# Side-chain replacements in a minibinder against a Flavobacterium N-acetyltransferase domain

The target was an N-acetyltransferase domain-containing protein from Flavobacterium.

Target sequence: MRLSTTTSLSPAQKEHLLQLWNTEYPEKLRYATISGLEAYLNGLAQAEHHLIEEESGKILGWAVTFLRESGTWFAIILNHTIQKQGHGRILLNRIKARHRVLNGWVIDHDNDRKSDGTSYRSPLEFYRKEGFVACPELRLETPQLSALKITWEATAKV

Starting binder sequence: MPRRRPFYRVRIRSANGTVVLQNTPSLQTEDDVKEAIDYNFDRATGPVTAELDADSEGLSPESRRSLERHIRRRLRRHRRRQ

All structures and effects described here were computed, and none was confirmed by experiment.

1. T24K, in a binder loop, was computed to be unfavorable relative to the starting design, which served as the first template. T24 had rested against target L140, whereas the lysine variant could not be placed reliably on the target. A long, charged side chain may fit poorly beside that leucine, although no dependable contacts were available to show it.

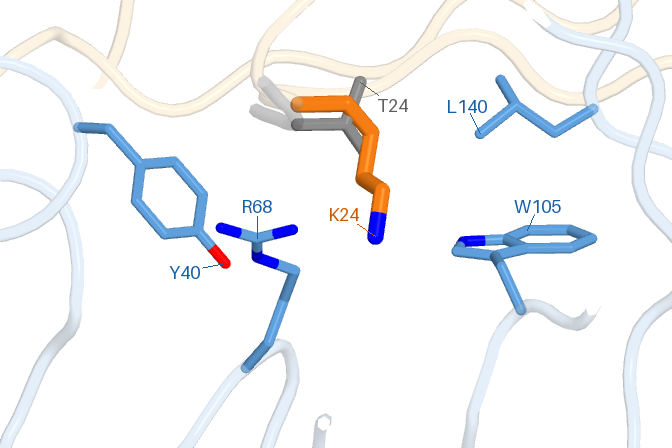
T24K is shown with target Y40, R68, W105 and L140, with the old side chain in gray, the new one in orange and target residues in blue. Dashes in these pictures mark polar contacts in a single prediction; only those that persist from model to model count as bonds in the text.

2. R5P, in the binder's N-terminal loop, gave higher predicted affinity. Arginine had hydrogen-bonded to the backbone of target N42 and lain against G43; proline kept only the G43 contact. The contacts did not explain the gain, though proline may have usefully stiffened the loop. R5P entered the template.

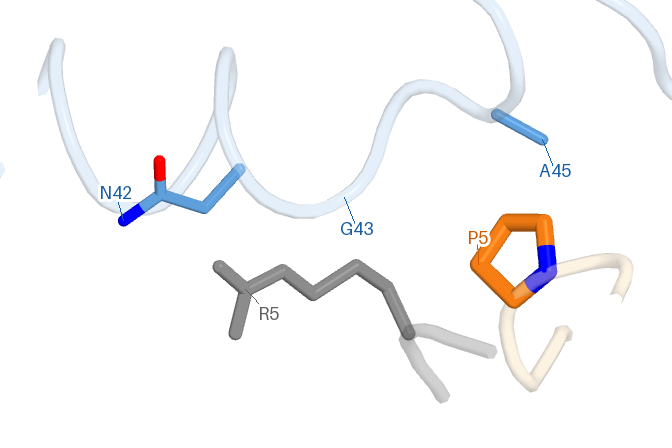
R5P is shown with target N42, G43 and A45.

3. P25E was predicted to destabilize the complex strongly. The loop proline had nestled against target W21 and Y40, and with glutamate no trustworthy binding arrangement emerged. Aromatic side chains make good partners for proline's nonpolar ring, so losing that fit, along with the backbone restraint, was a plausible cause. The template kept P25.

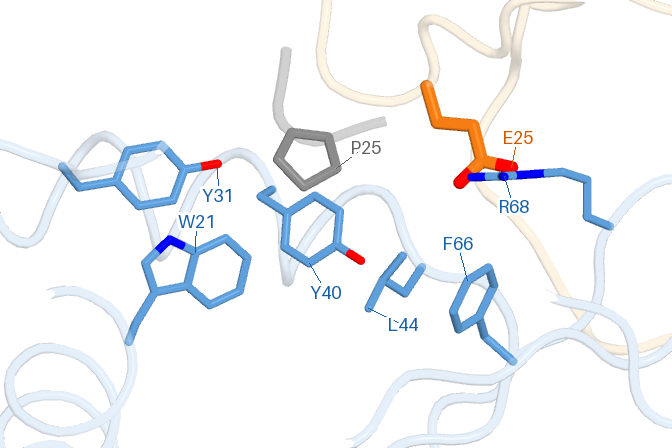
P25E is overlaid on the template's pose, with target W21, Y31, Y40, L44, F66 and R68.

4. R9A, in the binder's first strand, was computed to be highly favorable. Arginine had packed against target E69 and formed a salt bridge with it, while alanine hardly reached it. Elsewhere, binder Q22 gained hydrogen bonds to target R68 and W105 and packing against R68. Removing the long side chain probably let Q22 settle into interactions worth more than the salt bridge. R9A was carried forward with R5P.

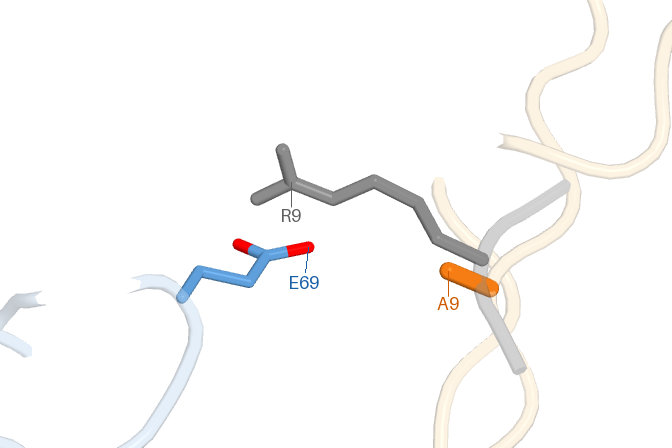
R9A is shown beside target E69.

5. With L21F, in the binder's second strand, predicted affinity was much lower. Leucine had only grazed target L140, E141 and T142, yet the phenylalanine variant had no reliable position on the target. The larger ring may have crowded the interface or disturbed the binder's own packing. L21 stayed.

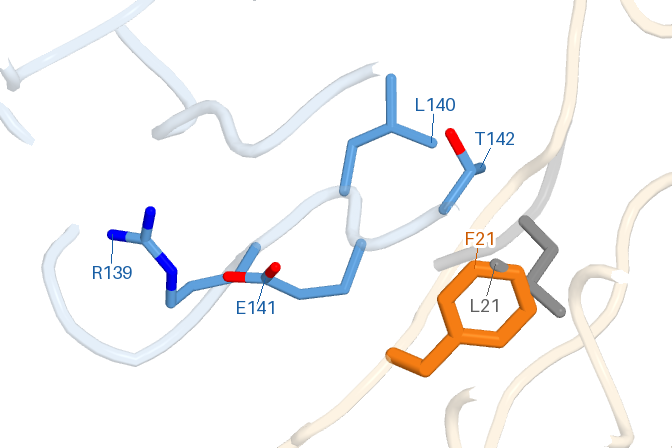
L21F is superimposed on the template's pose, with target R139, L140, E141 and T142.

6. The loop replacement L27I left predicted affinity about the same. Isoleucine made fuller contact with target T142 than leucine had, but the backbone of binder P25 lost its hydrogen bond to target Y31. These changes may have offset each other, and the template was retained.

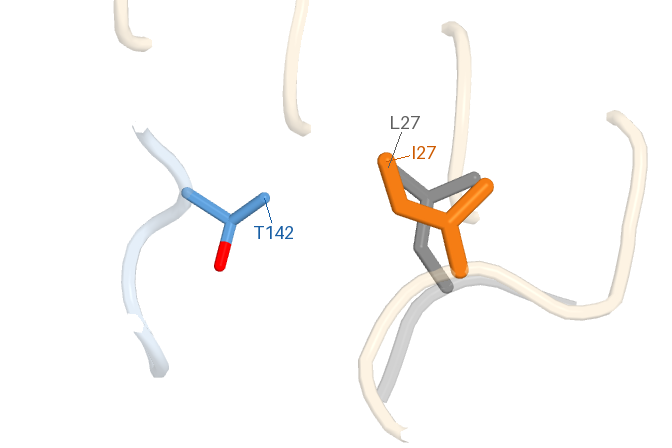
L27I is shown beside target T142.

7. R43D, in the binder's first helix, was predicted to destabilize the complex. Arginine had only brushed target E141 in this template, and aspartate made no lasting target contact. Binder L27 gained packing on target T142, but binder Q22, P25 and S26 lost contacts with target W105, Y31 and Q144, respectively. A negative charge near E141 may have shifted the binder. The replacement was dropped.

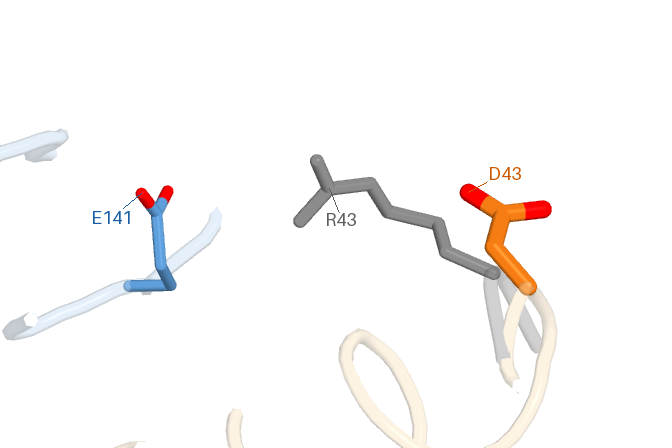
R43D appears with target E141.

8. T24L was computed to be strongly unfavorable. Leucine lay against target L140 just as threonine had, binder L27 gained contact with target T142, and binder D55 no longer sat near the like charge of target E69. None of this accounted for the loss. Together with T24K, it suggested that this loop position needed threonine's compact, branched shape or its hydroxyl, and T24 remained.

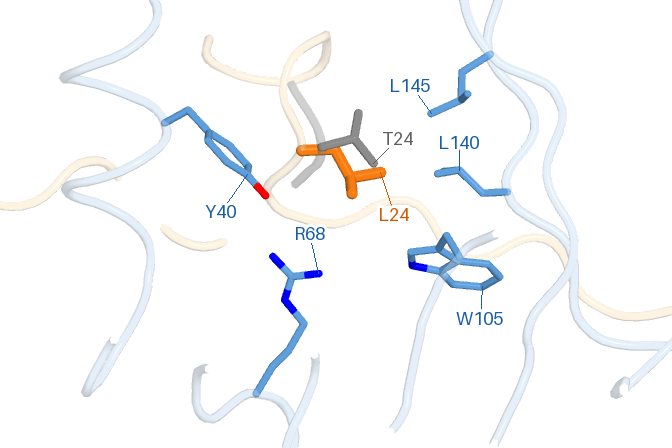
T24L is shown among target Y40, R68, W105, L140 and L145.

9. F7N, in the binder's N-terminal loop, was predicted to stabilize the complex. Phenylalanine had leaned on target R68 and E69, which asparagine scarcely touched. Meanwhile, binder N23 gained a hydrogen bond to the backbone of target G43, binder L27 packed against target T142, and binder D55 was no longer close to E69. The benefit may have come from a better seating of the binder, although the last two changes had also accompanied T24L. F7N joined R5P and R9A in the template.

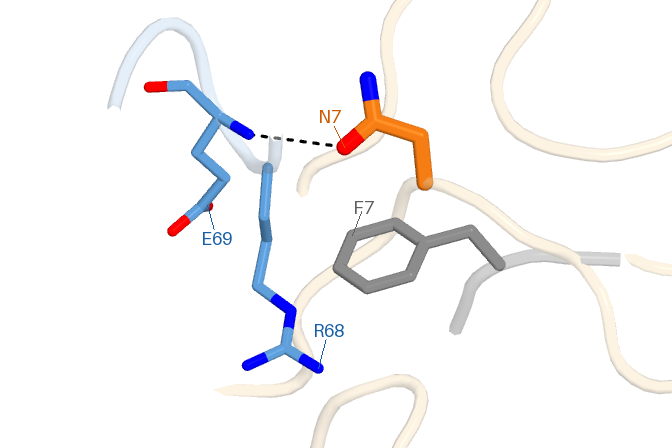
F7N is shown with target R68 and E69.

10. Predicted affinity was much lower with P25I. Where proline had sat against target W21 and Y40, isoleucine left the binder without a credible placement. Since a hydrophobic replacement fared poorly as well as a charged one, the site probably depended on proline's ring shape or the loop geometry it imposed. P25 was kept.

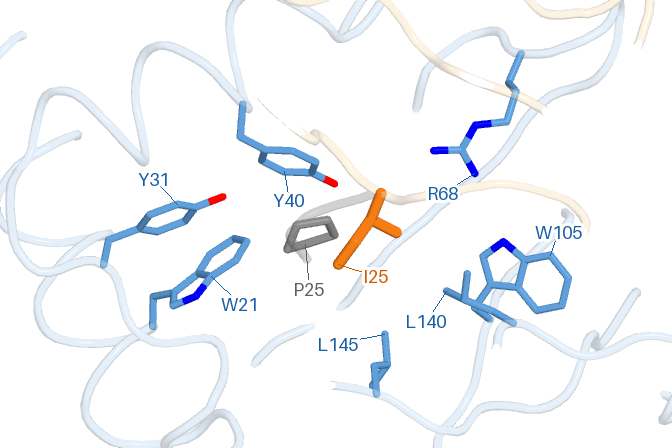
P25I is laid over the template's pose, with target W21, Y31, Y40, R68, W105, L140 and L145.

11. Q22I, just after the binder's second strand, was predicted to destabilize the complex severely. Glutamine had hydrogen-bonded to target R68, E69 and W105 while packing against R68. Isoleucine preserved only the packing. An amide can both donate and accept hydrogen bonds, so substituting a hydrocarbon likely left these polar partners unsatisfied. The variant was set aside.

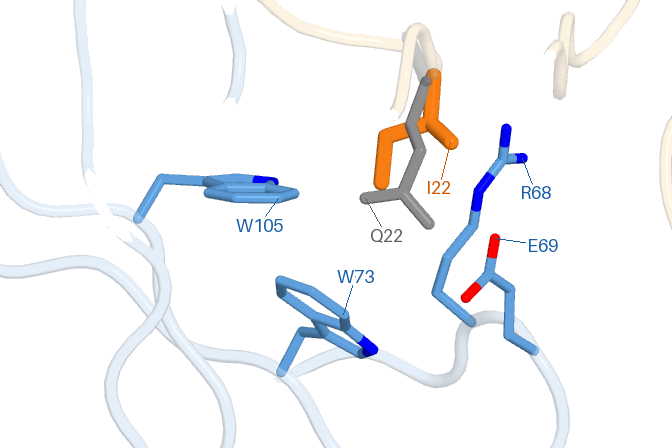
Q22I is shown among target R68, E69, W73 and W105.

12. S26T was computed to be roughly neutral. Like serine, threonine at this loop position hydrogen-bonded to target T142 and touched Q144. The shared hydroxyl appeared to do the work, with the extra methyl group tolerated but adding little. The template kept serine.

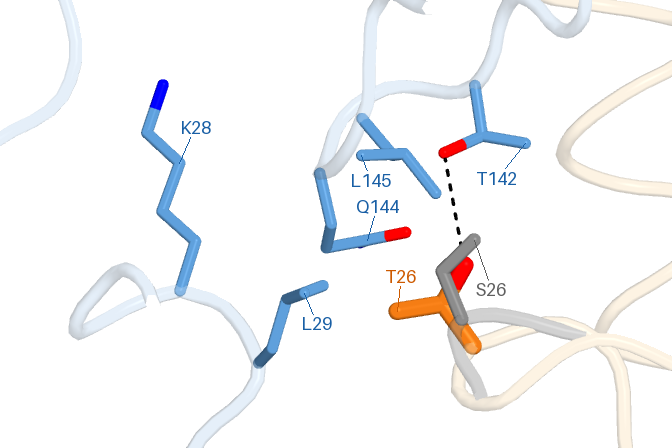
S26T appears with target K28, L29, T142, Q144 and L145.

13. R43K made no appreciable difference to predicted affinity. In this template arginine formed a salt bridge with target E141, whereas lysine made only a glancing contact. Set beside R43D, this suggested that the bridge itself mattered less than keeping a positive charge, or avoiding a negative one, on this part of the helix. R43 remained.

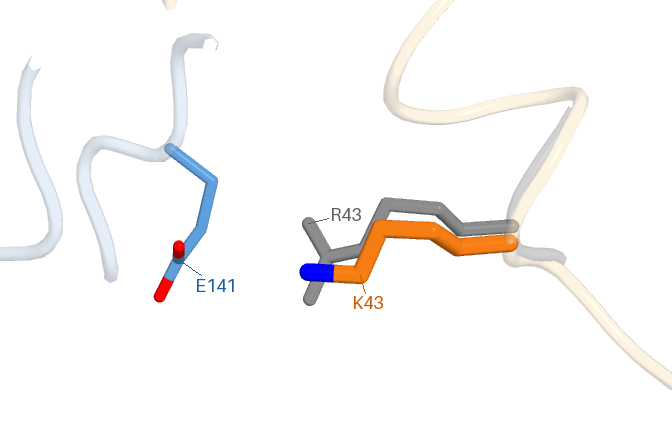
R43K is shown beside target E141.

14. V20L, in the binder's second strand, was computed to be unfavorable. Leucine retained both the packing on target W105 and the backbone pairing with R139. However, binder N23 lost its hydrogen bond to target G43, and binder R43 lost its salt bridge to target E141. Valine's short, beta-branched side chain suits a strand, and the longer leucine may have nudged the binder out of position. It was not adopted.

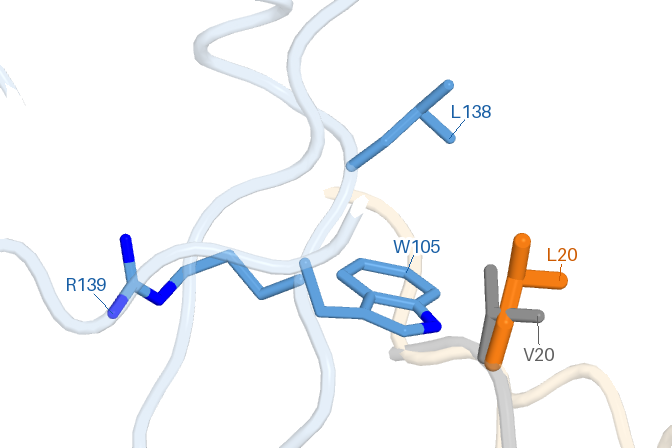
V20L is shown with target W105, L138 and R139.

15. Q22R gave far lower predicted affinity. Arginine packed against target R68 and E69 and formed a salt bridge with E69, but it gave up glutamine's hydrogen-bond network and brought a positive charge close to R68. Binder N23 also lost its bond to target G43. A site bearing both charges seemed better served by the neutral amide, which stayed in the template.

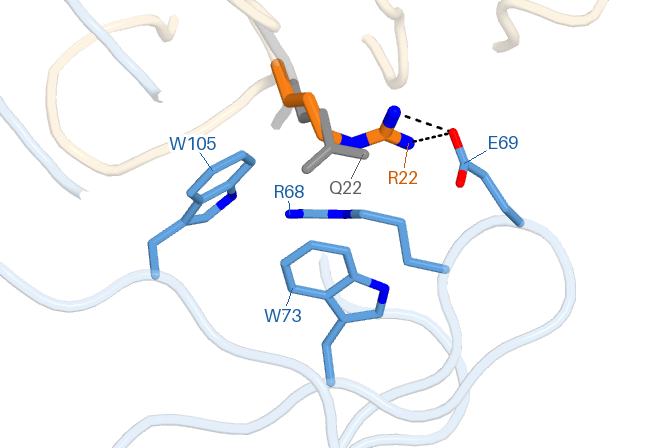
Q22R appears among target R68, E69, W73 and W105.

16. Q22Y was computed to be highly unfavorable. Tyrosine packed broadly against target R68, E69, W73 and W105 and hydrogen-bonded to E69, while binder P5 gained contact with target N42. The hydrogen bonds to R68 and W105 were missing, as with isoleucine and arginine. That shared loss was the likeliest explanation, and the added packing did not compensate. Q22 was retained.

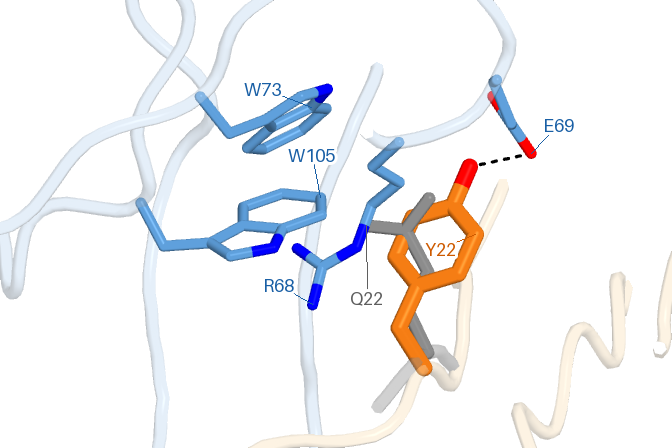
Q22Y is shown with target R68, E69, W73 and W105.

17. A9H was predicted to destabilize the complex. Histidine reached from the first strand to pack against and hydrogen-bond with target E69, which alanine had hardly touched, and binder R4 gained contacts with target G43 and A45. However, binder R11 lost its salt bridge to E69, and binder D55 came near that same negative charge. Binder N23 and S26 also lost hydrogen bonds to target G43 and T142. As with the original arginine, engaging E69 from here appeared to cost better interactions elsewhere, so A9 stayed.

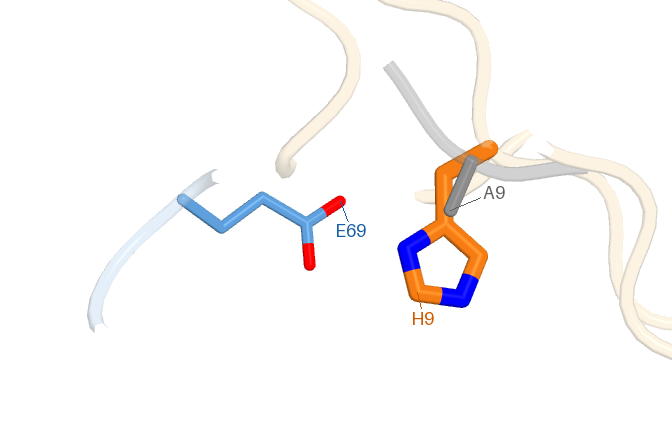
A9H is shown beside target E69.

18. With Y39H, in the binder's first helix, predicted affinity was essentially unchanged. Tyrosine had covered target E141, T142 and P143, and histidine still covered T142 and P143. A smaller ring seemed sufficient for this surface, but the template kept tyrosine.

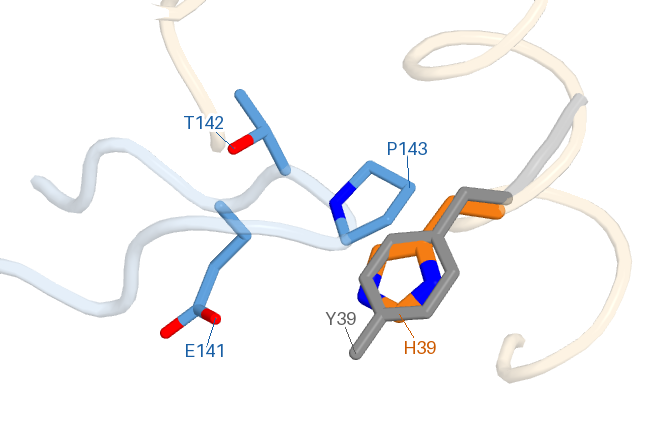
Y39H appears with target E141, T142 and P143.

19. V19I, in the binder's second strand, was computed to be neither favorable nor unfavorable. Both beta-branched side chains lay against target E141, and the added carbon apparently found nothing further to engage. The replacement was not carried forward.

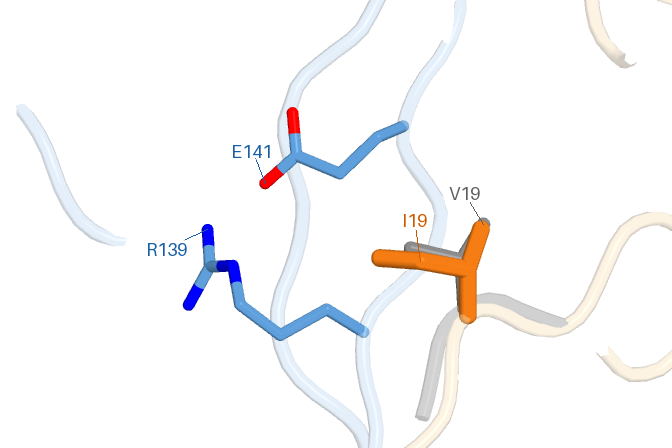
V19I is shown with target R139 and E141.

The best design overall was R5P+R9A+F7N, reached in variant 9. Its predicted affinity was much higher than that of the starting design, and its interface was modelled with confidence.

Final binder sequence: MPRRPPNYAVRIRSANGTVVLQNTPSLQTEDDVKEAIDYNFDRATGPVTAELDADSEGLSPESRRSLERHIRRRLRRHRRRQ

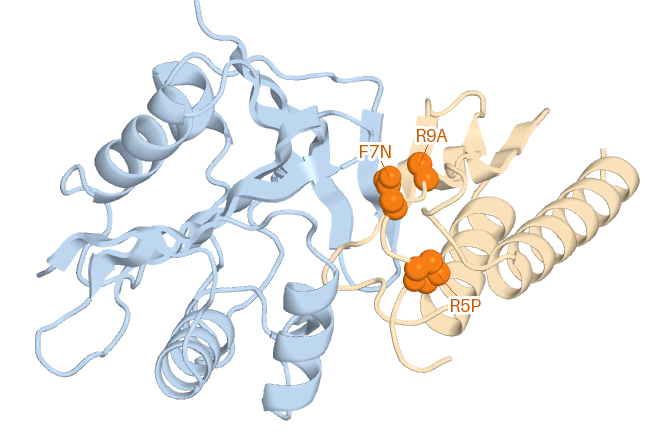
The whole final complex is shown with the target in pale blue, the binder in pale orange and the side chains that differ from the start as orange spheres.

The predictions favored a binder built around its second strand and the loop that followed. Binder T18 and V20 paired through their backbones with target E137 and R139, and valine suited the contact with target W105 better than leucine. In the loop, binder position 22 called for glutamine's neutral amide to link target R68, E69 and W105. Position 24 favored compact threonine against target L140, and position 25 favored proline against target W21 and Y40.

Contacts along target E141 to Q144 were more forgiving. The binder tolerated valine or isoleucine at 19, serine or threonine at 26, leucine or isoleucine at 27, tyrosine or histidine at 39, and arginine or lysine at 43. The predicted gains all came from binder side chains that made less direct contact than those they replaced: proline at 5 near target G43, and asparagine at 7 and alanine at 9 near target E69.

On the binder, the predictions argued against bulky side chains at 7 and 9, phenylalanine at 21, longer side chains at 24 and an acidic residue at 43. They also strongly favored leaving Q22 and P25 intact, even when a replacement at 22 offered a new salt bridge or broader packing.